The starting design is a nanobody that lies against the β-strands of the bacterial small ribosomal subunit protein uS17, gripping it with all three CDR loops and part of its framework. Residues are numbered sequentially along each chain, not by an antibody scheme.

Target sequence: MSERGFNRTIKGVVVSNKMDKTIVIRAERLVKHPVFHKYTRKHVKYMVHDEKNECKVGDTVIVMESRPLSRLKRWRMLRIVAKAE

Starting design: QVQLVESGGGLVQPGGSLRLSCAASGFTSPIEIMAWFRQAPGKEREGVSWLLSSDSFTTYVDSVKDRFTISRHNANNTVYLQMNMLKPEDTAIYYCAAIDERNFRLSAVTDYYWGQGTQVTVSS

Computed backbone of the complex, before any changes:
């Protein structure tokens, strides 16, 4: 049951909006090193469906997991929570 | 210990209404997202409604728009799902879900905390 729950959420920053109805966001995750017990930051990019083409580079967004819209797009826009300055 | 406790489920006739409640406790940081999900027998769990605490933004899956309303009543971290004009296809276990600020900071890809679910059955 829990393994098939595609219900995750990402908070990230838009790094590309060059494609129609598609943005790329960068998100970071804290990864605990198993030996040193210290956290490091890793950056990961995700392709996200932006139906309204409303996002701009630098915006902070929340996106939600969805059924695949294409082979690479498994996320869709939920909300812009901070606009780029 | 984080807990999400749903209530308000039950048996109702088509066209009827139910109000689900979710009481959240044990969070050590503010809740950023409250959400309702549902899972019908033999189907994948699907999102139904979301409420963002920062600006009270709400959104819904298309199949429940104009019939369901998510709301937040007080600072007790209680969220409601008002379900009107219920249809047999709304039959499912309904789960309350939440993400808090600390969890969002620690991981970019964030899982919800989940309740145990409450059964909603719509039958003639």
């Amino acid at each position: 049951m829990s393994e098939r729950g595609f219900n995750r959420t990402i908070k990230g920053v838009v790094v590309s909006n060059k494609m129609d109805k598609t943005i790329v966001i960068r998100a970071e995750r804290l990864v605990k090193h198993p030996v040193f017990h210290k956290y490091t930051r890793k950056h990961v990019k995700y392709m996200v469906h932006d139906e309204k083409n409303e996002c701009k580079v630098g915006d902070t967004v929340i996106v939600m997991e969805s059924r695949p819209l294409s082979r690479l797009k498994r996320w869709r826009m939920l909300r812009i929570v901070a606009k780029a300055e | 210990q984080v807990q999400l406790v749903e209530s308000g489920g039950g048996l109702v006739q088509p066209g009827g209404s139910l109000r689900l409640s979710c009481a959240a406790s044990g969070f050590t940081s503010p809740i950023e997202i409250m959400a309702w999900f549902r899972q019908a027998p033999g189907k994948e769990r699907e999102g139904v409604s979301w409420l963002l605490s920062s600006d009270s933004f709400t959104t819904y899956v298309d199949s429940v728009k104009d019939r369901f309303t998510i709301s937040r009543h007080n600072a007790n971290n209680t969220v409601y799902l008002q379900m009107n004009m219920l249809k047999p296809e709304d039959t499912a276990i309904y789960y309350c879900a939440a993400i808090d600020e600390r969890n969002f900071r620690l991981s970019a890809v964030t899982d919800y905390y989940w309740g145990q679910g409450t059964q909603v059955t719509v039958s003639s």

CDR3 runs along the target's strands, forming backbone hydrogen bonds from Thr110 to target Thr9 and from Ala108 to target Glu28. In CDR1, Glu32 makes a salt bridge with target Lys11, while CDR2 gathers around target Met64 and Arg79. Framework residues Phe37 and Trp114 meet target Asn7 in a loop. All structures and binding effects described here are computed, and only experiments could confirm them. Each step alters the parent, the best design up to that point.

The first step is I99L, in CDR3, where the isoleucine rests against target Thr9. The result is a large predicted loss of binding, and the variant cannot be placed reliably on the target. Leucine is equally hydrophobic but branches farther from the backbone, so shape probably matters here.

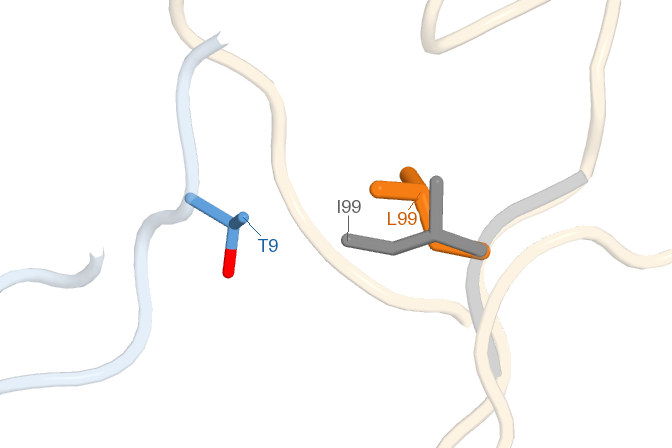
I99L beside target Thr9, with the old side chain in gray, the new one in orange and target residues in blue. The close-ups each come from a single predicted structure, whose polar contacts are dashed; the text counts only contacts that most of the models share.

F57W enlarges a CDR2 ring that lies against target Arg79. Predicted binding is weaker, and the pose becomes uncertain. Tryptophan often stacks well with arginine, but this parent may not accommodate the larger ring.

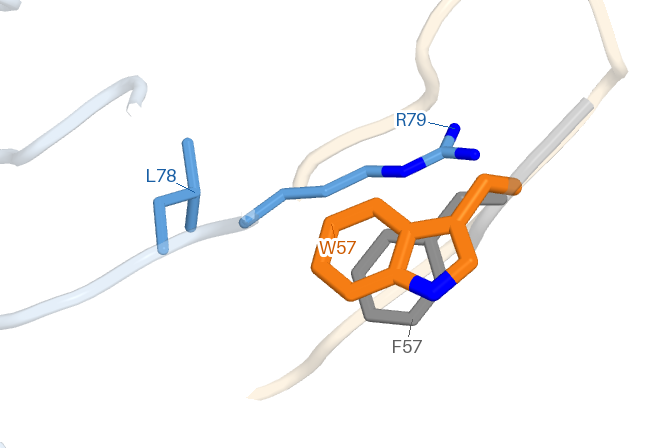
F57W with target Leu78 and Arg79.

S107N replaces a CDR3 serine that only grazes target Glu28. The variant is predicted to bind much more weakly, with no dependable pose. So slight an original contact does little to explain the loss.

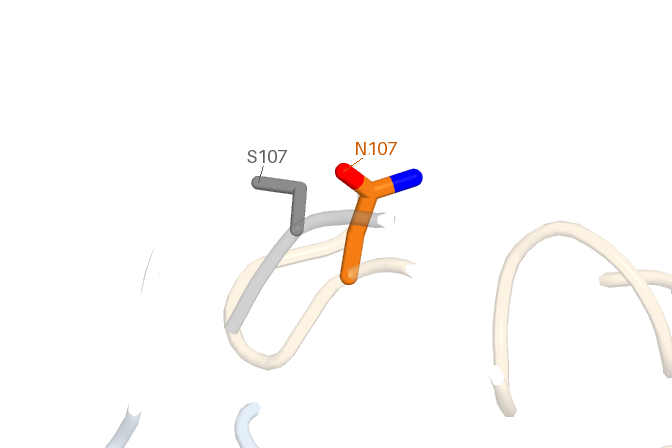
S107N, with no target residue near enough to be drawn.

In CDR1, I33L alters the side chain that contacts target Ile62. Predicted binding is far weaker, and no clear placement emerges. Since size and hydrophobicity are preserved, the fit between the two isoleucines may depend on where the side chain branches.

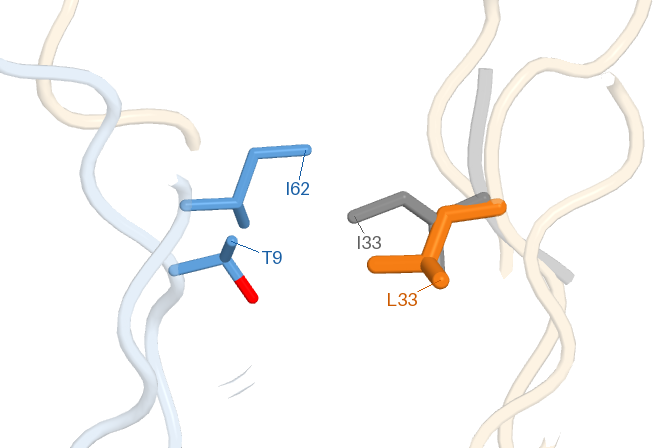
I33L with target Thr9 and Ile62.

A108V adds bulk to the CDR3 alanine that sits against target Ala27 and Glu28 and shares a backbone hydrogen bond with the latter. A large predicted loss follows, leaving the pose unresolved. With the loop held this close to the strand, there may be no room for two more methyl groups.

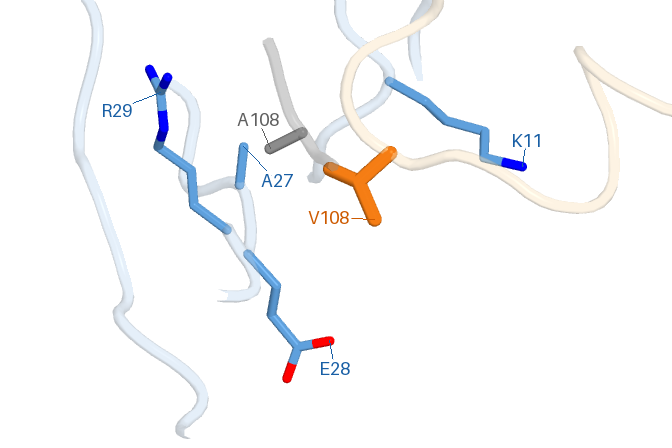
A108V among target Lys11, Ala27, Glu28 and Arg29.

The next step combines F57W, R105E and A108V. Phe57 contacts target Arg79, Arg105 in CDR3 brushes target Leu30, and Ala108 lies on target Ala27 and Glu28. Predicted binding is much weaker, without a trustworthy pose. F57W and A108V are each unfavorable alone in this parent, so the effect of the charge reversal cannot be separated out.

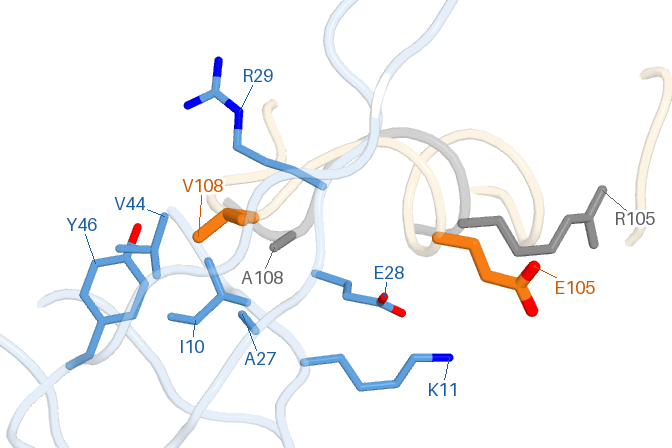
A108V and R105E, with target residues including Lys11, Ala27, Glu28 and Arg29.

L52V shortens a CDR2 leucine that leans on target Arg79. The design is predicted to bind far more weakly, and its position is ill defined. Valine may be too short to cover the arginine's aliphatic stem.

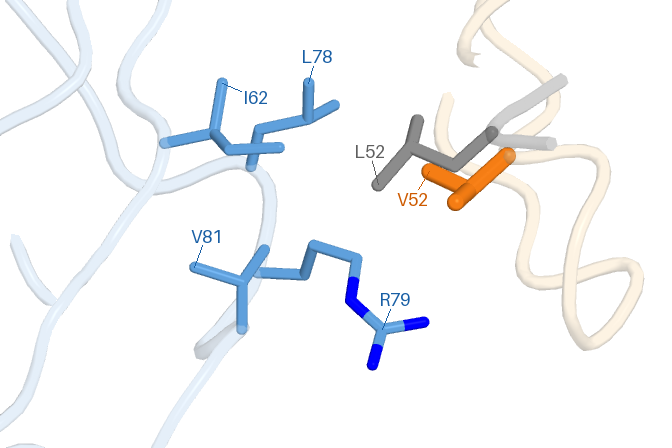
L52V with target Ile62, Leu78, Arg79 and Val81.

F104Q puts an amide in place of the CDR3 ring that spans target Thr9, Ile10, Lys11 and Ile62. The predicted loss is large, and the model settles on no reliable arrangement. A flexible, polar side chain is probably a poor substitute for a broad ring on this patch.

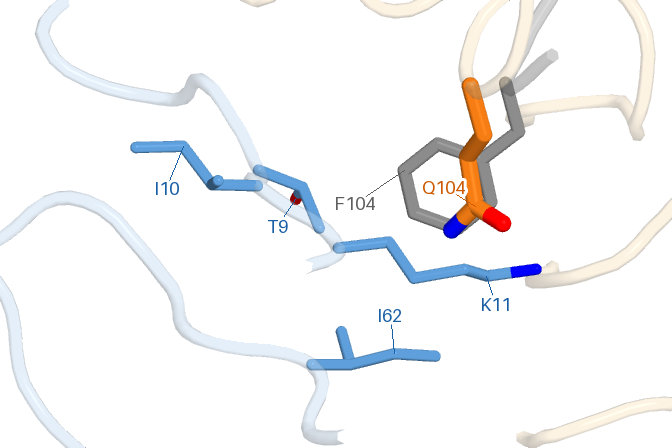
F104Q, superposed on the parent's pose, with target Thr9, Ile10, Lys11 and Ile62.

L106T changes a CDR3 leucine that makes only glancing contact with target Arg29 and Leu30. Predicted binding is much weaker, and the pose is in doubt. The contacts offer little explanation, though the leucine may help shape the loop.

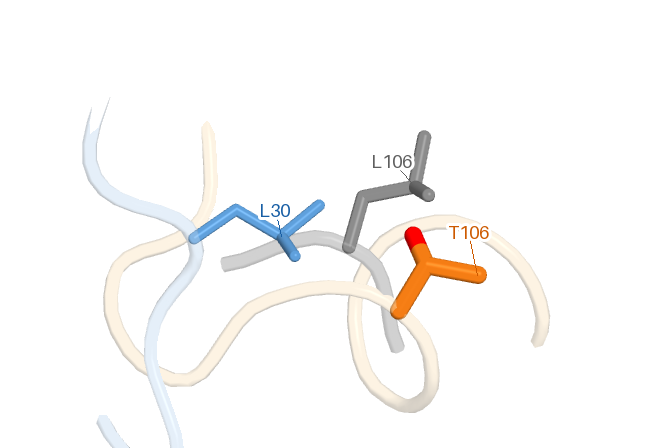
L106T near target Leu30.

I33S returns to the CDR1 contact with target Ile62, this time with a small polar residue. It brings a large predicted loss and no credible pose. Together with I33L, this suggests that the position needs both the bulk and the shape of isoleucine.

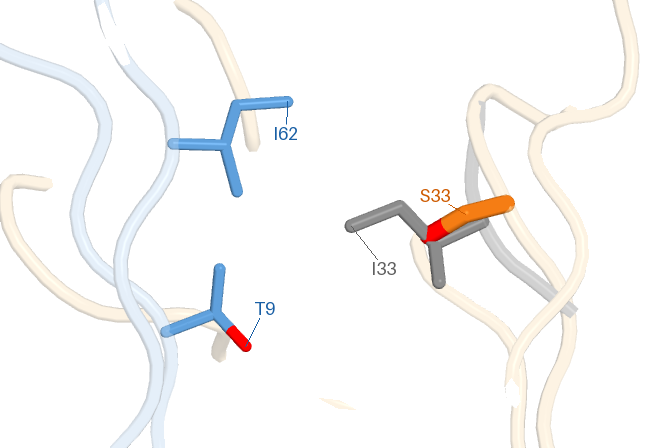
I33S, superposed on the parent's pose, with target Thr9 and Ile62.

D55E, A108P and V109I are tried together. Asp55 in CDR2 forms a salt bridge with target Arg79, Ala108 pairs with the backbone of target Glu28, and Val109 nestles against target Arg8, Ile10 and Tyr46. The variant is predicted to bind much more weakly and has no secure placement. Proline lacks a backbone NH and could disturb the pairing, but no single change can be blamed.

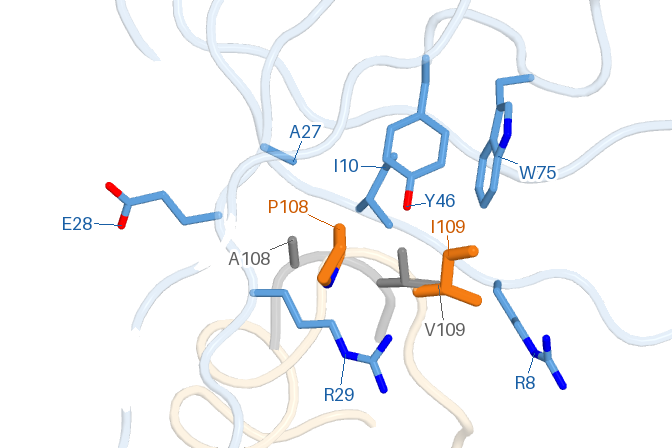
A108P and V109I, with target residues including Arg8, Ile10, Ala27, Glu28 and Tyr46.

F104L swaps the ring over target Thr9, Ile10, Lys11 and Ile62 for an aliphatic side chain. Predicted binding is far weaker, again with an uncertain pose. As neither leucine nor glutamine replaces it, phenylalanine's broad, flat face seems to matter beyond hydrophobicity alone.

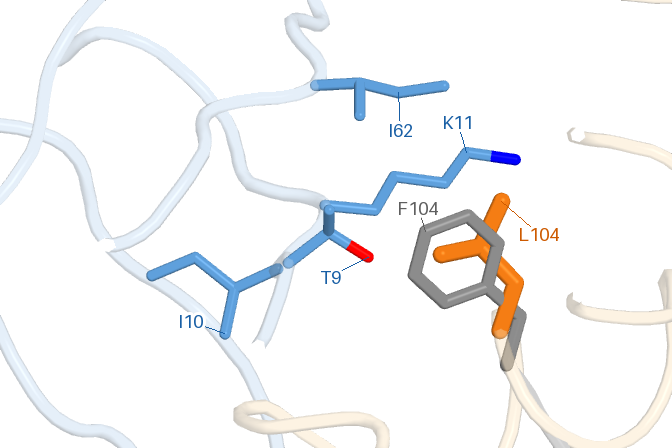
F104L with target Thr9, Ile10, Lys11 and Ile62.

The following step joins F57W, R102G and S107N. Phe57 lies against target Arg79, Arg102 in CDR3 has no persistent target contact, and Ser107 skims target Glu28. Predicted binding is stronger, and this design becomes the parent.

Trp57 now covers target Leu78 as well as Arg79, and Asn107 makes backbone hydrogen bonds with target Lys11 and Glu28. Gly102 stays clear of the target. Elsewhere in the binder, Glu44 reaches target Phe6, Arg45 hydrogen-bonds to target Asn7, and Trp50 meets target Leu78, while Ile99 leaves target Thr9. F57W and S107N are each unfavorable alone, so context evidently matters. Glycine may let CDR3 settle differently, but it is never tested alone, and the gain belongs to the combination.

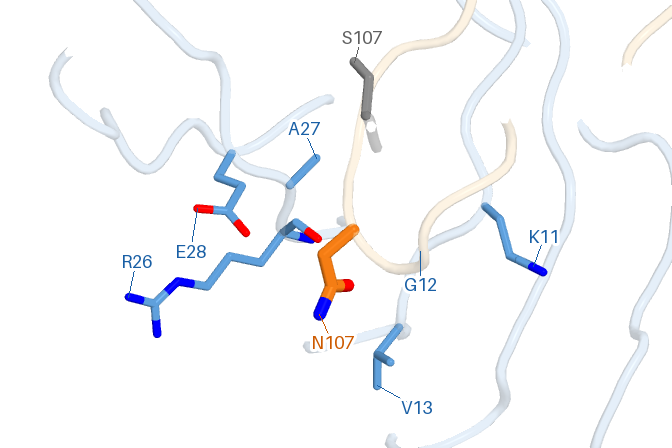
S107N, with the two designs superposed, among target Lys11, Gly12, Val13, Arg26, Ala27 and Glu28.

D55S removes the CDR2 carboxylate that pairs with target Arg79. The predicted loss is large, and the variant cannot be positioned with confidence. Serine is short and neutral, so the missing salt bridge is the likely cause.

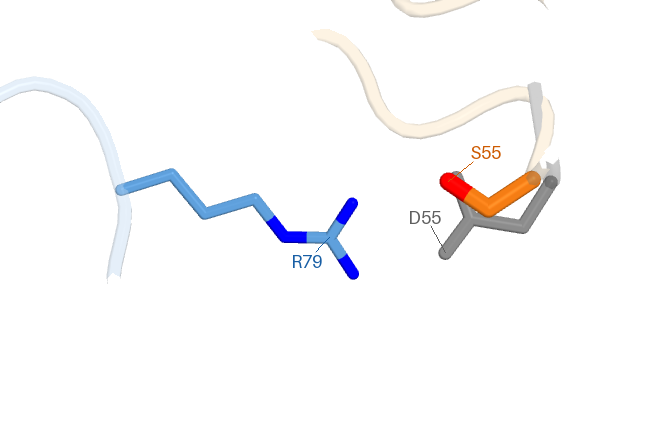
D55S, superposed on the parent's pose, with target Arg79.

A108V is now tried in the current parent, where the alanine only lightly touches target Thr9, Ile10, Lys11, Ala27 and Glu28. The variant is predicted to bind more tightly, and the change is kept. Valine makes the same light contacts, but the binder's Leu106 gains contact with target Val13, and Val109 forms a backbone hydrogen bond with target Glu28. The bond from Arg45 to target Asn7 is lost, as is a contact between Trp114 and target Met1. Position 108 no longer presses on the strand as it did at the start, which probably leaves room for valine, a residue well suited to an extended backbone.

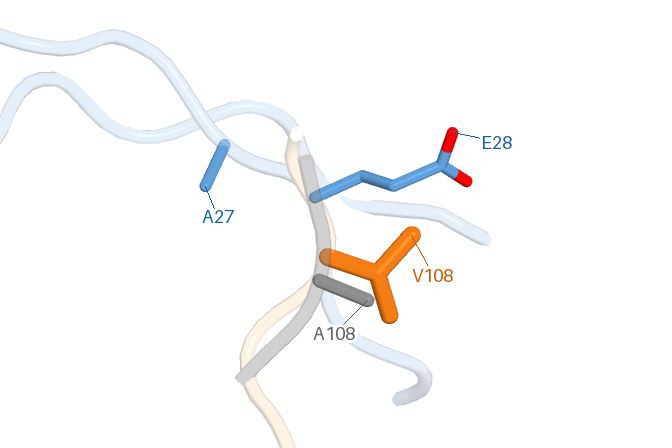
A108V with target Ala27 and Glu28.

V109F enlarges the CDR3 valine that fits against target Arg8, Ile10 and Tyr46 and pairs with the backbone of target Glu28. Predicted binding is much weaker, and no convincing pose is found. The ring probably overfills this site and may push the paired backbones apart.

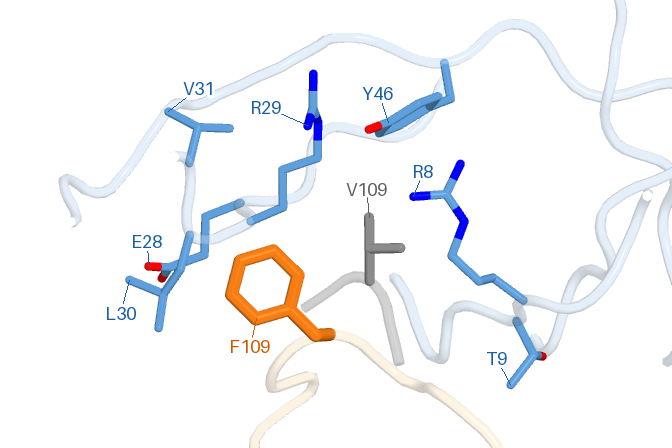
V109F, superposed on the parent's pose, with target residues including Arg8, Glu28, Arg29 and Tyr46.

S53P changes a CDR2 serine that has no lasting contact with the target. There is a predicted gain, and the proline is carried forward. It makes no steady contact either, but the binder's Arg45 recovers its hydrogen bond to target Asn7, while Leu52 loses contact with target Ile62. Proline may stiffen CDR2 in a useful shape, although the contacts do not establish this.

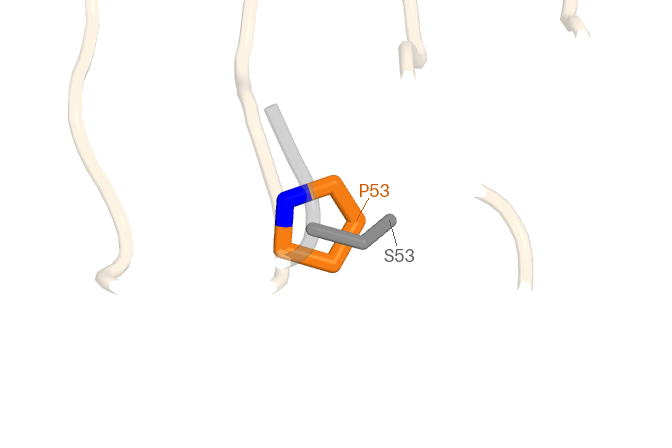
S53P, with no target residue near enough to be drawn.

Another step brings together I33L, N103R and R105E. Ile33 contacts target Ile62, Asn103 in CDR3 has no consistent partner, and Arg105 just reaches target Lys11. The variant is predicted to bind far more weakly, so the parent stands. The pose shifts: Leu33 moves to target Leu78, Glu105 grazes target Arg29 and Leu30, and Arg103 remains unengaged. The binder's Glu32, Leu52 and Ile99 gain contacts with target Lys11, Arg79 and Thr9, respectively. However, Phe104 loses its contact with target Ile10 and its backbone hydrogen bond to target Lys11, and Arg45 loses its bond to target Asn7. Loosening Phe104 may be costly, and I33L is unfavorable alone in the starting design, but the three changes cannot be disentangled here.

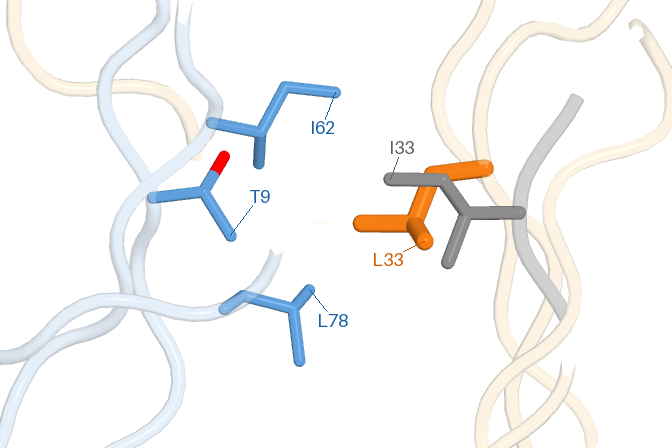
I33L with target Thr9, Ile62 and Leu78.

The best design overall carries S53P, F57W, R102G, S107N and A108V. It is predicted to bind much more tightly than the starting design, and its interface is modelled with confidence.

Final design: QVQLVESGGGLVQPGGSLRLSCAASGFTSPIEIMAWFRQAPGKEREGVSWLLPSDSWTTYVDSVKDRFTISRHNANNTVYLQMNMLKPEDTAIYYCAAIDEGNFRLNVVTDYYWGQGTQVTVSS

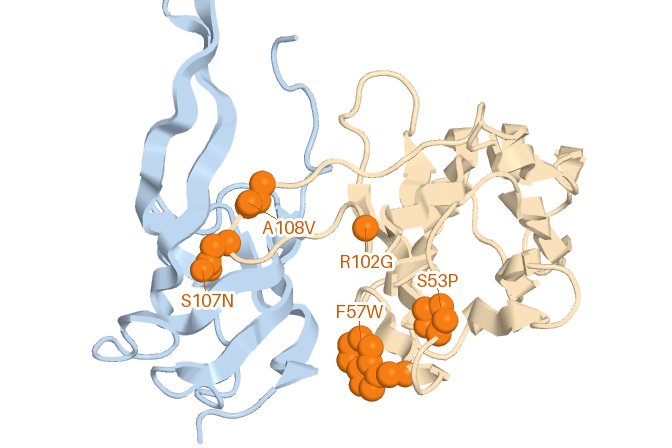
The final complex, with the target in pale blue, the binder in pale orange and the changed side chains as orange spheres.

Against this target, the predictions favor a CDR3 that hydrogen-bonds to the strands through its backbone, with Asn107, Val109 and Thr110 engaging target Lys11, Glu28 and Thr9. Side chains fit closely around this pairing: an aromatic ring at binder position 104 over target Thr9 to Lys11 and Ile62, a compact valine at 109, leucine at 106 and isoleucine at 33. Acidic residues meet the basic surface, with the binder's Glu32, Glu46, Asp55 and Asp111 pairing with target Lys11, Arg67, Arg79 and Arg8, respectively. The binder's Trp50 and Trp57 cover target Leu78, and its framework holds the loop around target Asn7.

The predictions disfavor removing the charge at binder position 55, losing the ring at 104, placing a ring at 109 or replacing Ile33. In the starting design, even modest swaps at 52, 99 and 106 are costly. Trp57, Asn107 and Val108 are favored only in the company of other changes, in designs that also carry Gly102, and Pro53 helps without a steady target contact. The shape of the loops therefore appears to count as much as the chemistry of any one side chain.